# Nanobody substitutions against Immunity protein 8

A loop phenylalanine stands out on Immunity protein 8 from Paenibacillaceae, with aromatic side chains of the starting nanobody gathered around its ring. All structures and binding effects here are computed, and none has been tested at the bench.

Target: MLIHKKEDYILIKPSLKFLGVAFPPDSDDDFWVVLSAEIGEEGSKGVDVFYFNLTTPKRLMYVLQNQKAVFKRGLIIVDKYDYETAKKIIQDIILECKGETWHEVRSNIMKYCMSEYGD

Starting nanobody: EVQLVESGGGLVQAGGSLRLSCAASGFRVFIYIMDWYRQAPGKQRVVVASIDDDGDTDYSNSVKGRFTISRDNAKNTVYLQMNSLKPEDTAVYYCAADPYGSPPGTPNYWGQGTQVTVSS

Numbering is sequential along each chain, with no antibody scheme. Each variant is built on and compared with the working design, the best so far, and only improvements carry forward.

## Y32F and N108M

Binder Y32 in CDR1 touches target F23 and V34, while N108 in CDR3 meets F23. With Y32F and N108M, predicted affinity falls. Both new residues reach F23, but the V34 contact goes. Neither substitution can be blamed alone.

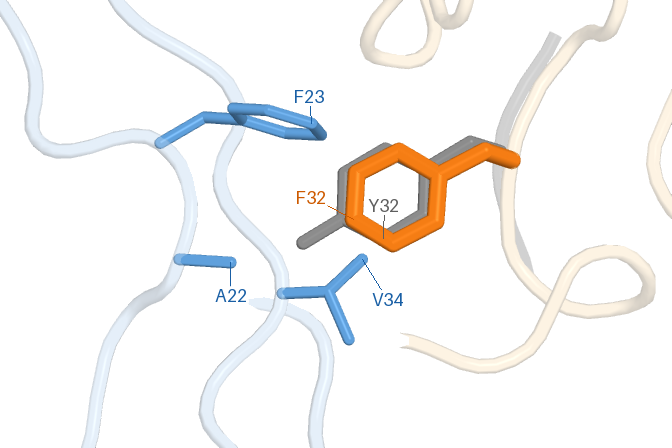
Y32F near target A22, F23 and V34, with the old side chain gray, the new one orange and the target blue. The close-ups each come from a single predicted structure, whose polar contacts are dashed; only those that persist from model to model count as bonds in the text.

## D53Q

Binder D53 in CDR2 forms a salt bridge with target K72. For D53Q, modelled binding is steady. Glutamine hydrogen-bonds to target N53 and K72, and binder D54 takes over the bridge, which probably compensates.

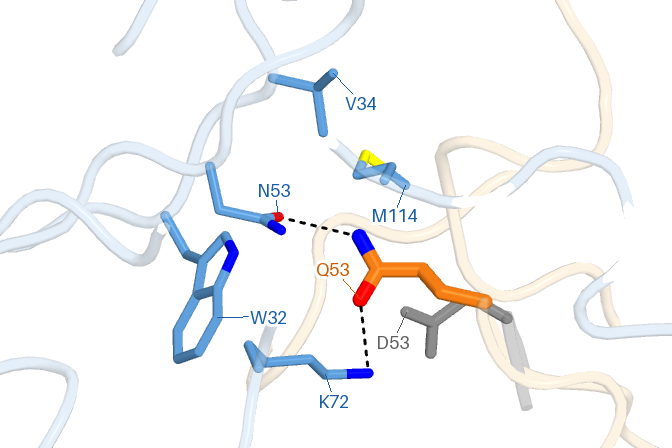
D53Q near target N53, K72 and M114.

## F27W and I31V

In CDR1, F27 rests on target F23, and I31 on target V34 and Y51. For predicted binding, F27W with I31V is detrimental. Valine keeps both partners, but tryptophan leaves F23 for target V21, A22, S36 and Y51, and binder R28 loses target E116. The larger ring may not fit the original niche.

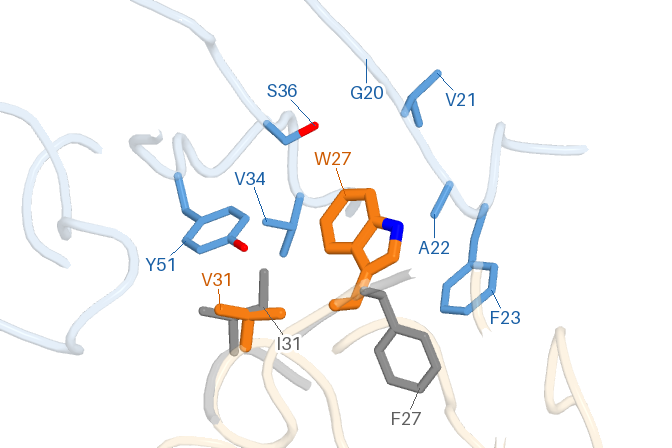
F27W and I31V among target V21, A22, F23, V34, S36 and Y51.

## Y32L

Y32L replaces the binder ring lying against target F23 and V34. Checked in silico, it looks like a downgrade. The variant has no reliable pose, so contacts cannot explain why.

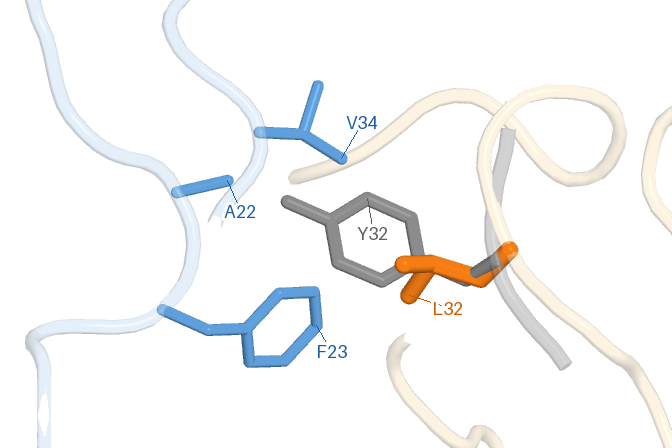
Y32L beside target A22, F23 and V34.

## Y32D and G101A

Binder Y32 contacts target F23 and V34, while G101 in CDR3 grazes target R59, Y62 and V63. With Y32D and G101A, computed affinity falls sharply. No dependable pose emerges. A charge beside hydrophobic residues could be costly, as could losing glycine's flexibility.

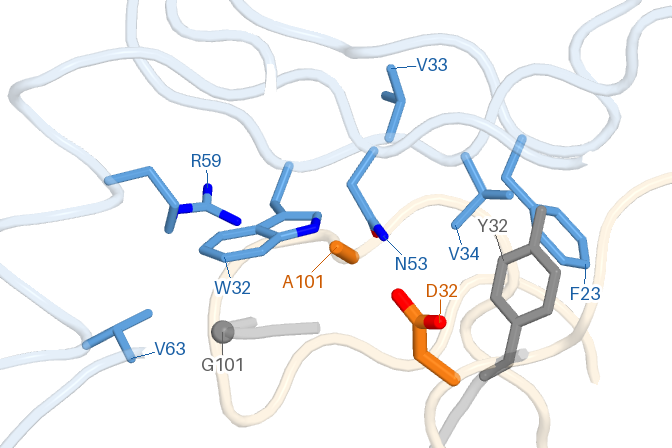
Y32D and G101A laid onto the earlier pose, near target F23, V34, R59 and V63.

## P104V

P104 in CDR3 only brushes target Y62. For P104V, predicted binding is steady. Valine makes no lasting target contact, suggesting a peripheral position.

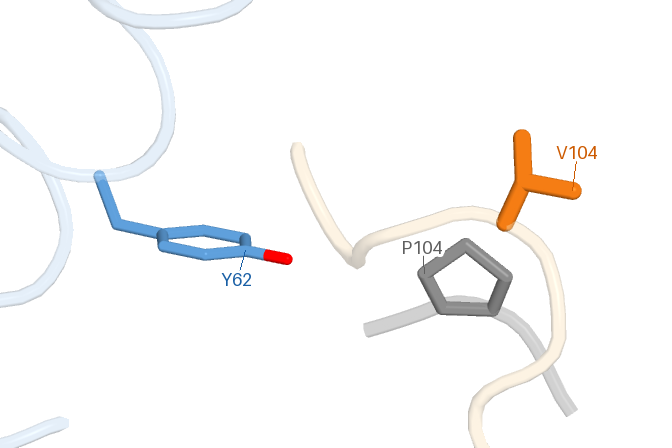
P104V near target Y62.

## Y32A

Y32A removes the binder ring that meets target F23 and V34. For modelled binding, it is neutral. Alanine retains F23, binder P99 gains it, and binder D54 bridges to target K72. Meanwhile, binder V2 loses F23 and R28 loses target E116. These shifts may cancel, though why alanine is tolerated and leucine is not remains unclear.

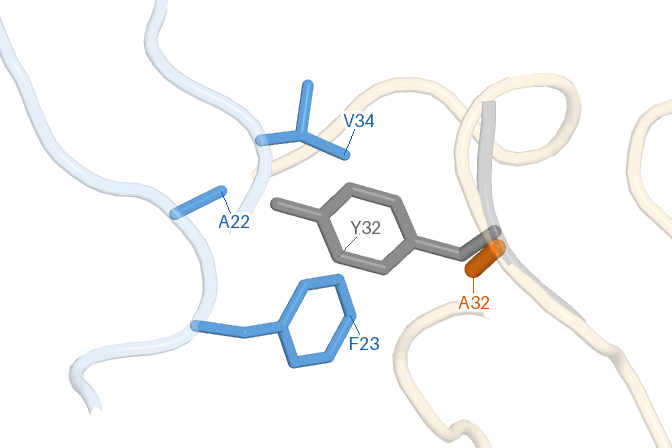
Y32A beside target A22, F23 and V34.

## P99N and N108L

In CDR3, P99 skims target W32 and N108 touches target F23. Checked in silico, P99N with N108L looks like an upgrade, and both enter the working design. Asparagine lies against W32 and hydrogen-bonds to its backbone, while leucine offers F23 a nonpolar surface. Either or both could supply the gain.

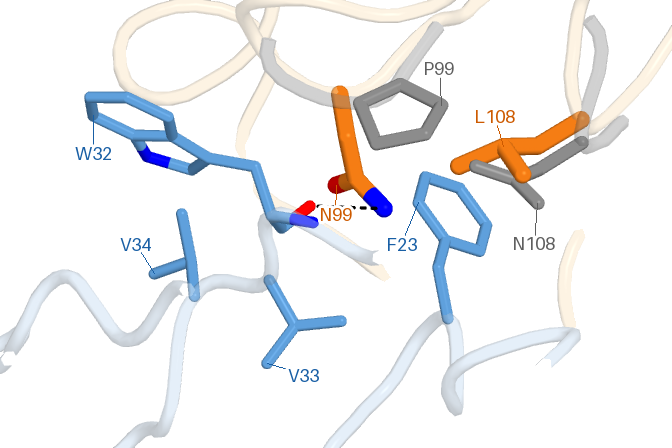
P99N and N108L near target F23 and W32.

## F27L

Binder F27 sits against target F23. With F27L, predicted affinity falls. Leucine scarcely reaches F23, and binder F30 loses target Y51. The flat ring probably fills this space better than a branched chain.

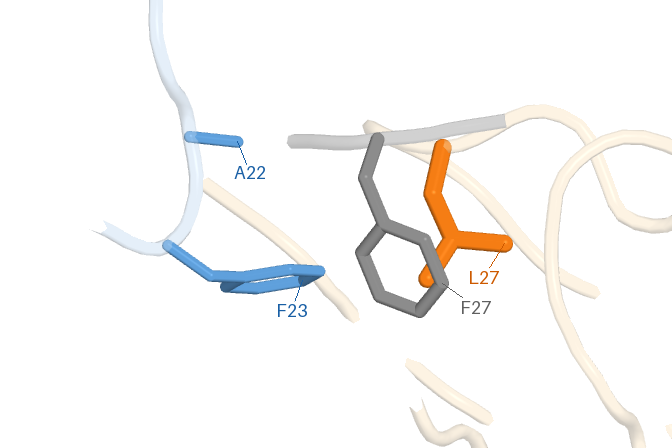
F27L beside target A22 and F23.

## F27N

F27N puts a small amide in place of the same binder ring on target F23. Computed binding is much lower. No trustworthy pose results, but the loss is consistent with a need for phenylalanine's shape and hydrophobicity.

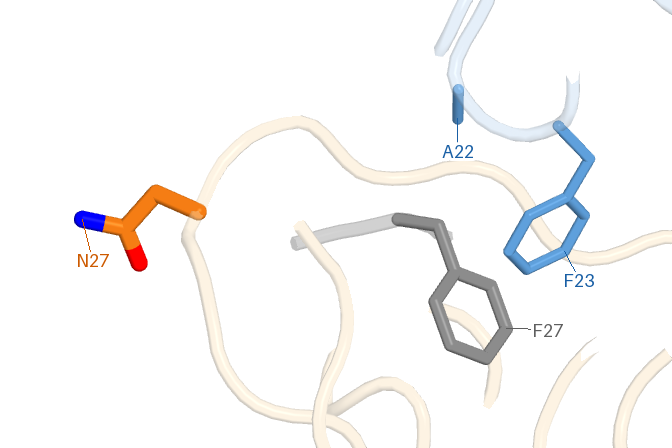
F27N laid onto the earlier pose, beside target A22 and F23.

## I31V

Binder I31 lies on target V34 and Y51. For predicted binding, I31V alone is beneficial, and it joins the working design. Valine keeps the same partners, so contacts do not explain the gain, though one carbon fewer may ease the fit. This points to tryptophan as the liability in the earlier pairing.

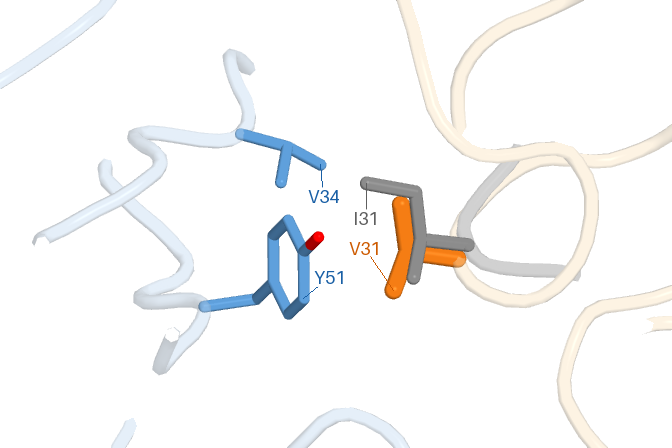
I31V against target V34 and Y51.

## Y100F and Y109N

In CDR3, Y100 contacts target W32, V63 and K72 and hydrogen-bonds to Q67, while binder Y109 touches target F23. Checked in silico, Y100F with Y109N looks like a wash. The packing partners remain, but the Q67 bond disappears, suggesting that it is dispensable.

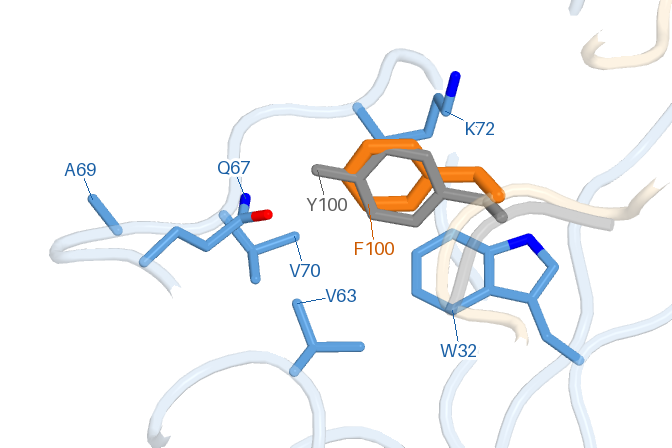
Y100F among target W32, V63, Q67 and K72.

## R28I

R28 in CDR1 leans on target Y51 and E116, forming a salt bridge with the latter. With R28I, predicted affinity rises, and the substitution is kept. Isoleucine retains only Y51. Binder A97 gains target F23, binder F30 loses Y51, and binder Y100 trades target V63 and Q67 for hydrogen bonds to R59 and K72. Nonpolar packing on Y51, or the CDR3 adjustment, may outweigh the lost bridge.

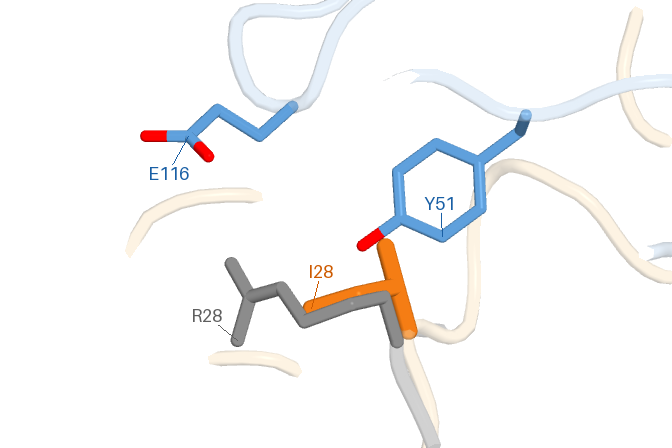
R28I beside target Y51 and E116.

## D53Q in the current background

Binder D53 now shares target K72 with binder D54, each forming a salt bridge. For D53Q, modelled binding is lower. Glutamine hydrogen-bonds to target N53 and K72 and, along with binder V31, reaches target M114, while binder A97 loses target F23. Because D54 is already engaged, it perhaps has no further compensation to offer.

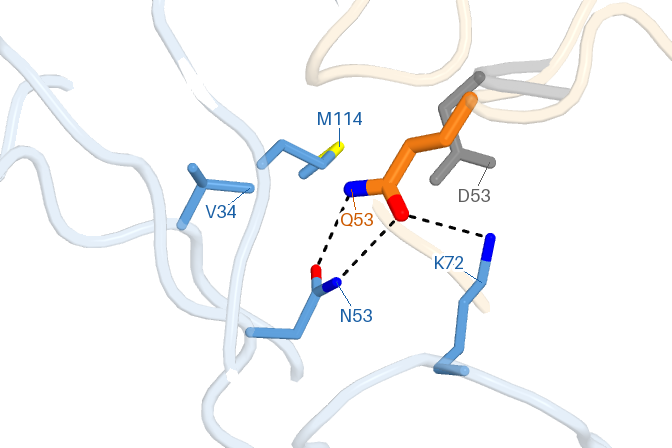
D53Q near target V34, N53, K72 and M114.

## Y100V and G101L

Binder Y100 rests on target W32 and K72 and hydrogen-bonds to K72. Both it and binder G101 make backbone hydrogen bonds to target R59. For predicted binding, Y100V with G101L is strongly detrimental. The pose becomes uncertain. Losing the ring, crowding the glycine position, or both may be responsible.

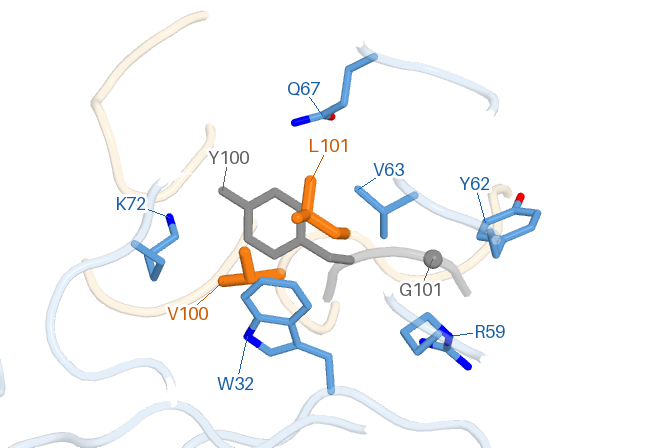
Y100V and G101L near target W32, R59, V63 and K72.

## D98G

D98 in CDR3 has no persistent target contact. Checked in silico, D98G looks like a major downgrade. Glycine grazes target F23 and binder N99 gains contacts there, while binder Y100 exchanges its bonds to target R59 and K72 for one to Q67. Aspartate may help hold the loop in shape.

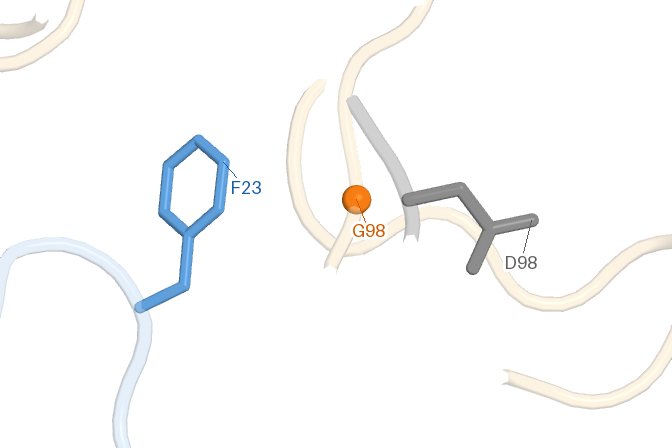
D98G near target F23.

## G101Q

Binder G101 makes a backbone hydrogen bond to target R59. With G101Q, computed affinity falls steeply. That bond survives and glutamine reaches target W32 and V63, but among other shifts, binder N99 loses its W32 backbone bond and binder D54 its bridge to target K72. Making room for a side chain probably displaces better interactions.

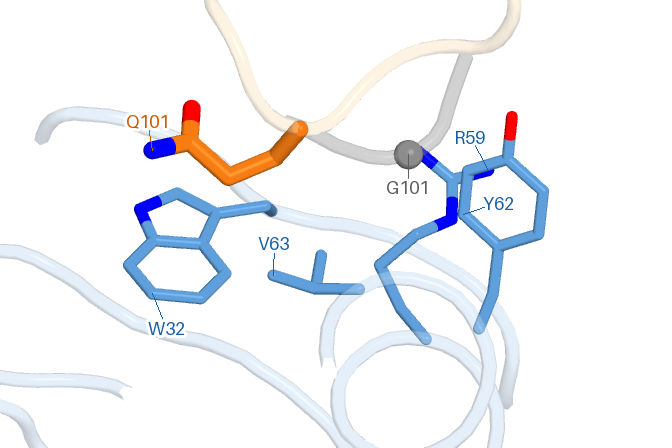
G101Q among target W32, R59, Y62 and V63.

## S102W

S102 in CDR3 lightly touches target R59. For S102W, predicted binding is far lower. Tryptophan covers target R59, Y62 and N66, and binder Y100 regains target V63. However, binder D54 loses target K72, A97 loses target F23, and N99 no longer packs against target W32. Bulk against the helix may lever the binder away from these partners.

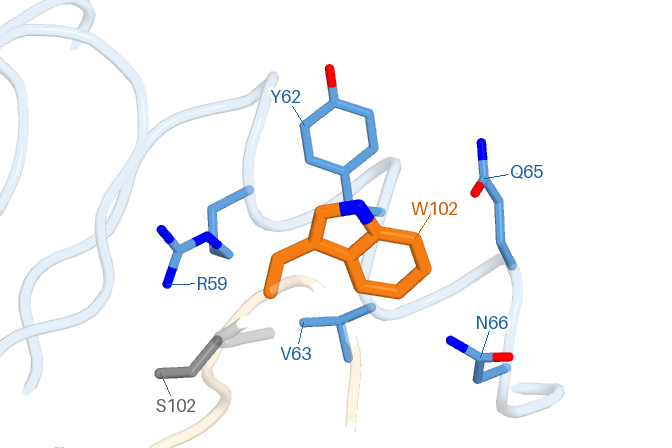
S102W beside target R59, Y62 and N66.

## R28I, I31V, P99N and N108L together

The best design carries these four substitutions and is predicted to bind far better than the start, with a confidently modelled interface.

Final nanobody: EVQLVESGGGLVQAGGSLRLSCAASGFIVFVYIMDWYRQAPGKQRVVVASIDDDGDTDYSNSVKGRFTISRDNAKNTVYLQMNSLKPEDTAVYYCAADNYGSPPGTPLYWGQGTQVTVSS

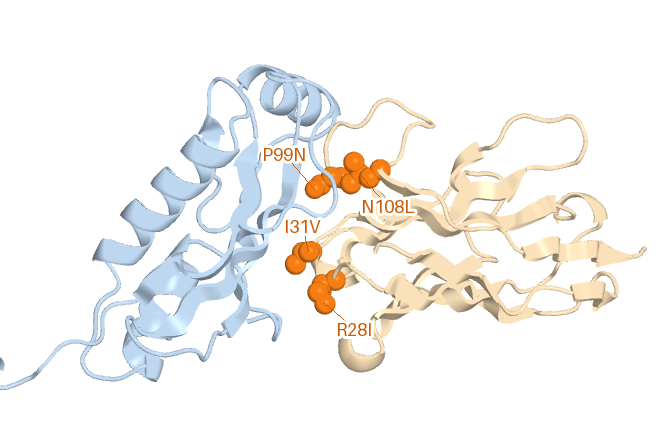
The final complex, with the target pale blue, the binder pale orange and the substituted side chains as orange spheres.

The predictions favor a largely hydrophobic collar around target F23, formed by binder V2, F27, Y32, A97, L108 and Y109. Phenylalanine is the best residue tried at 27, while 32 tolerates alanine but not leucine. Compact aliphatic residues suit the neighboring strands, with binder I28 on target Y51 and binder V31 on target V34 and Y51. Binder F30 covers target M114, E116 and G118.

They also favor acidic binder residues at 53 and 54 facing target K72, asparagine at 99 and an aromatic ring at 100 against target W32, and glycine at 101 beside target R59. They argue against removing binder D98 or adding bulk at 101 or 102, where new contacts come at the expense of established ones.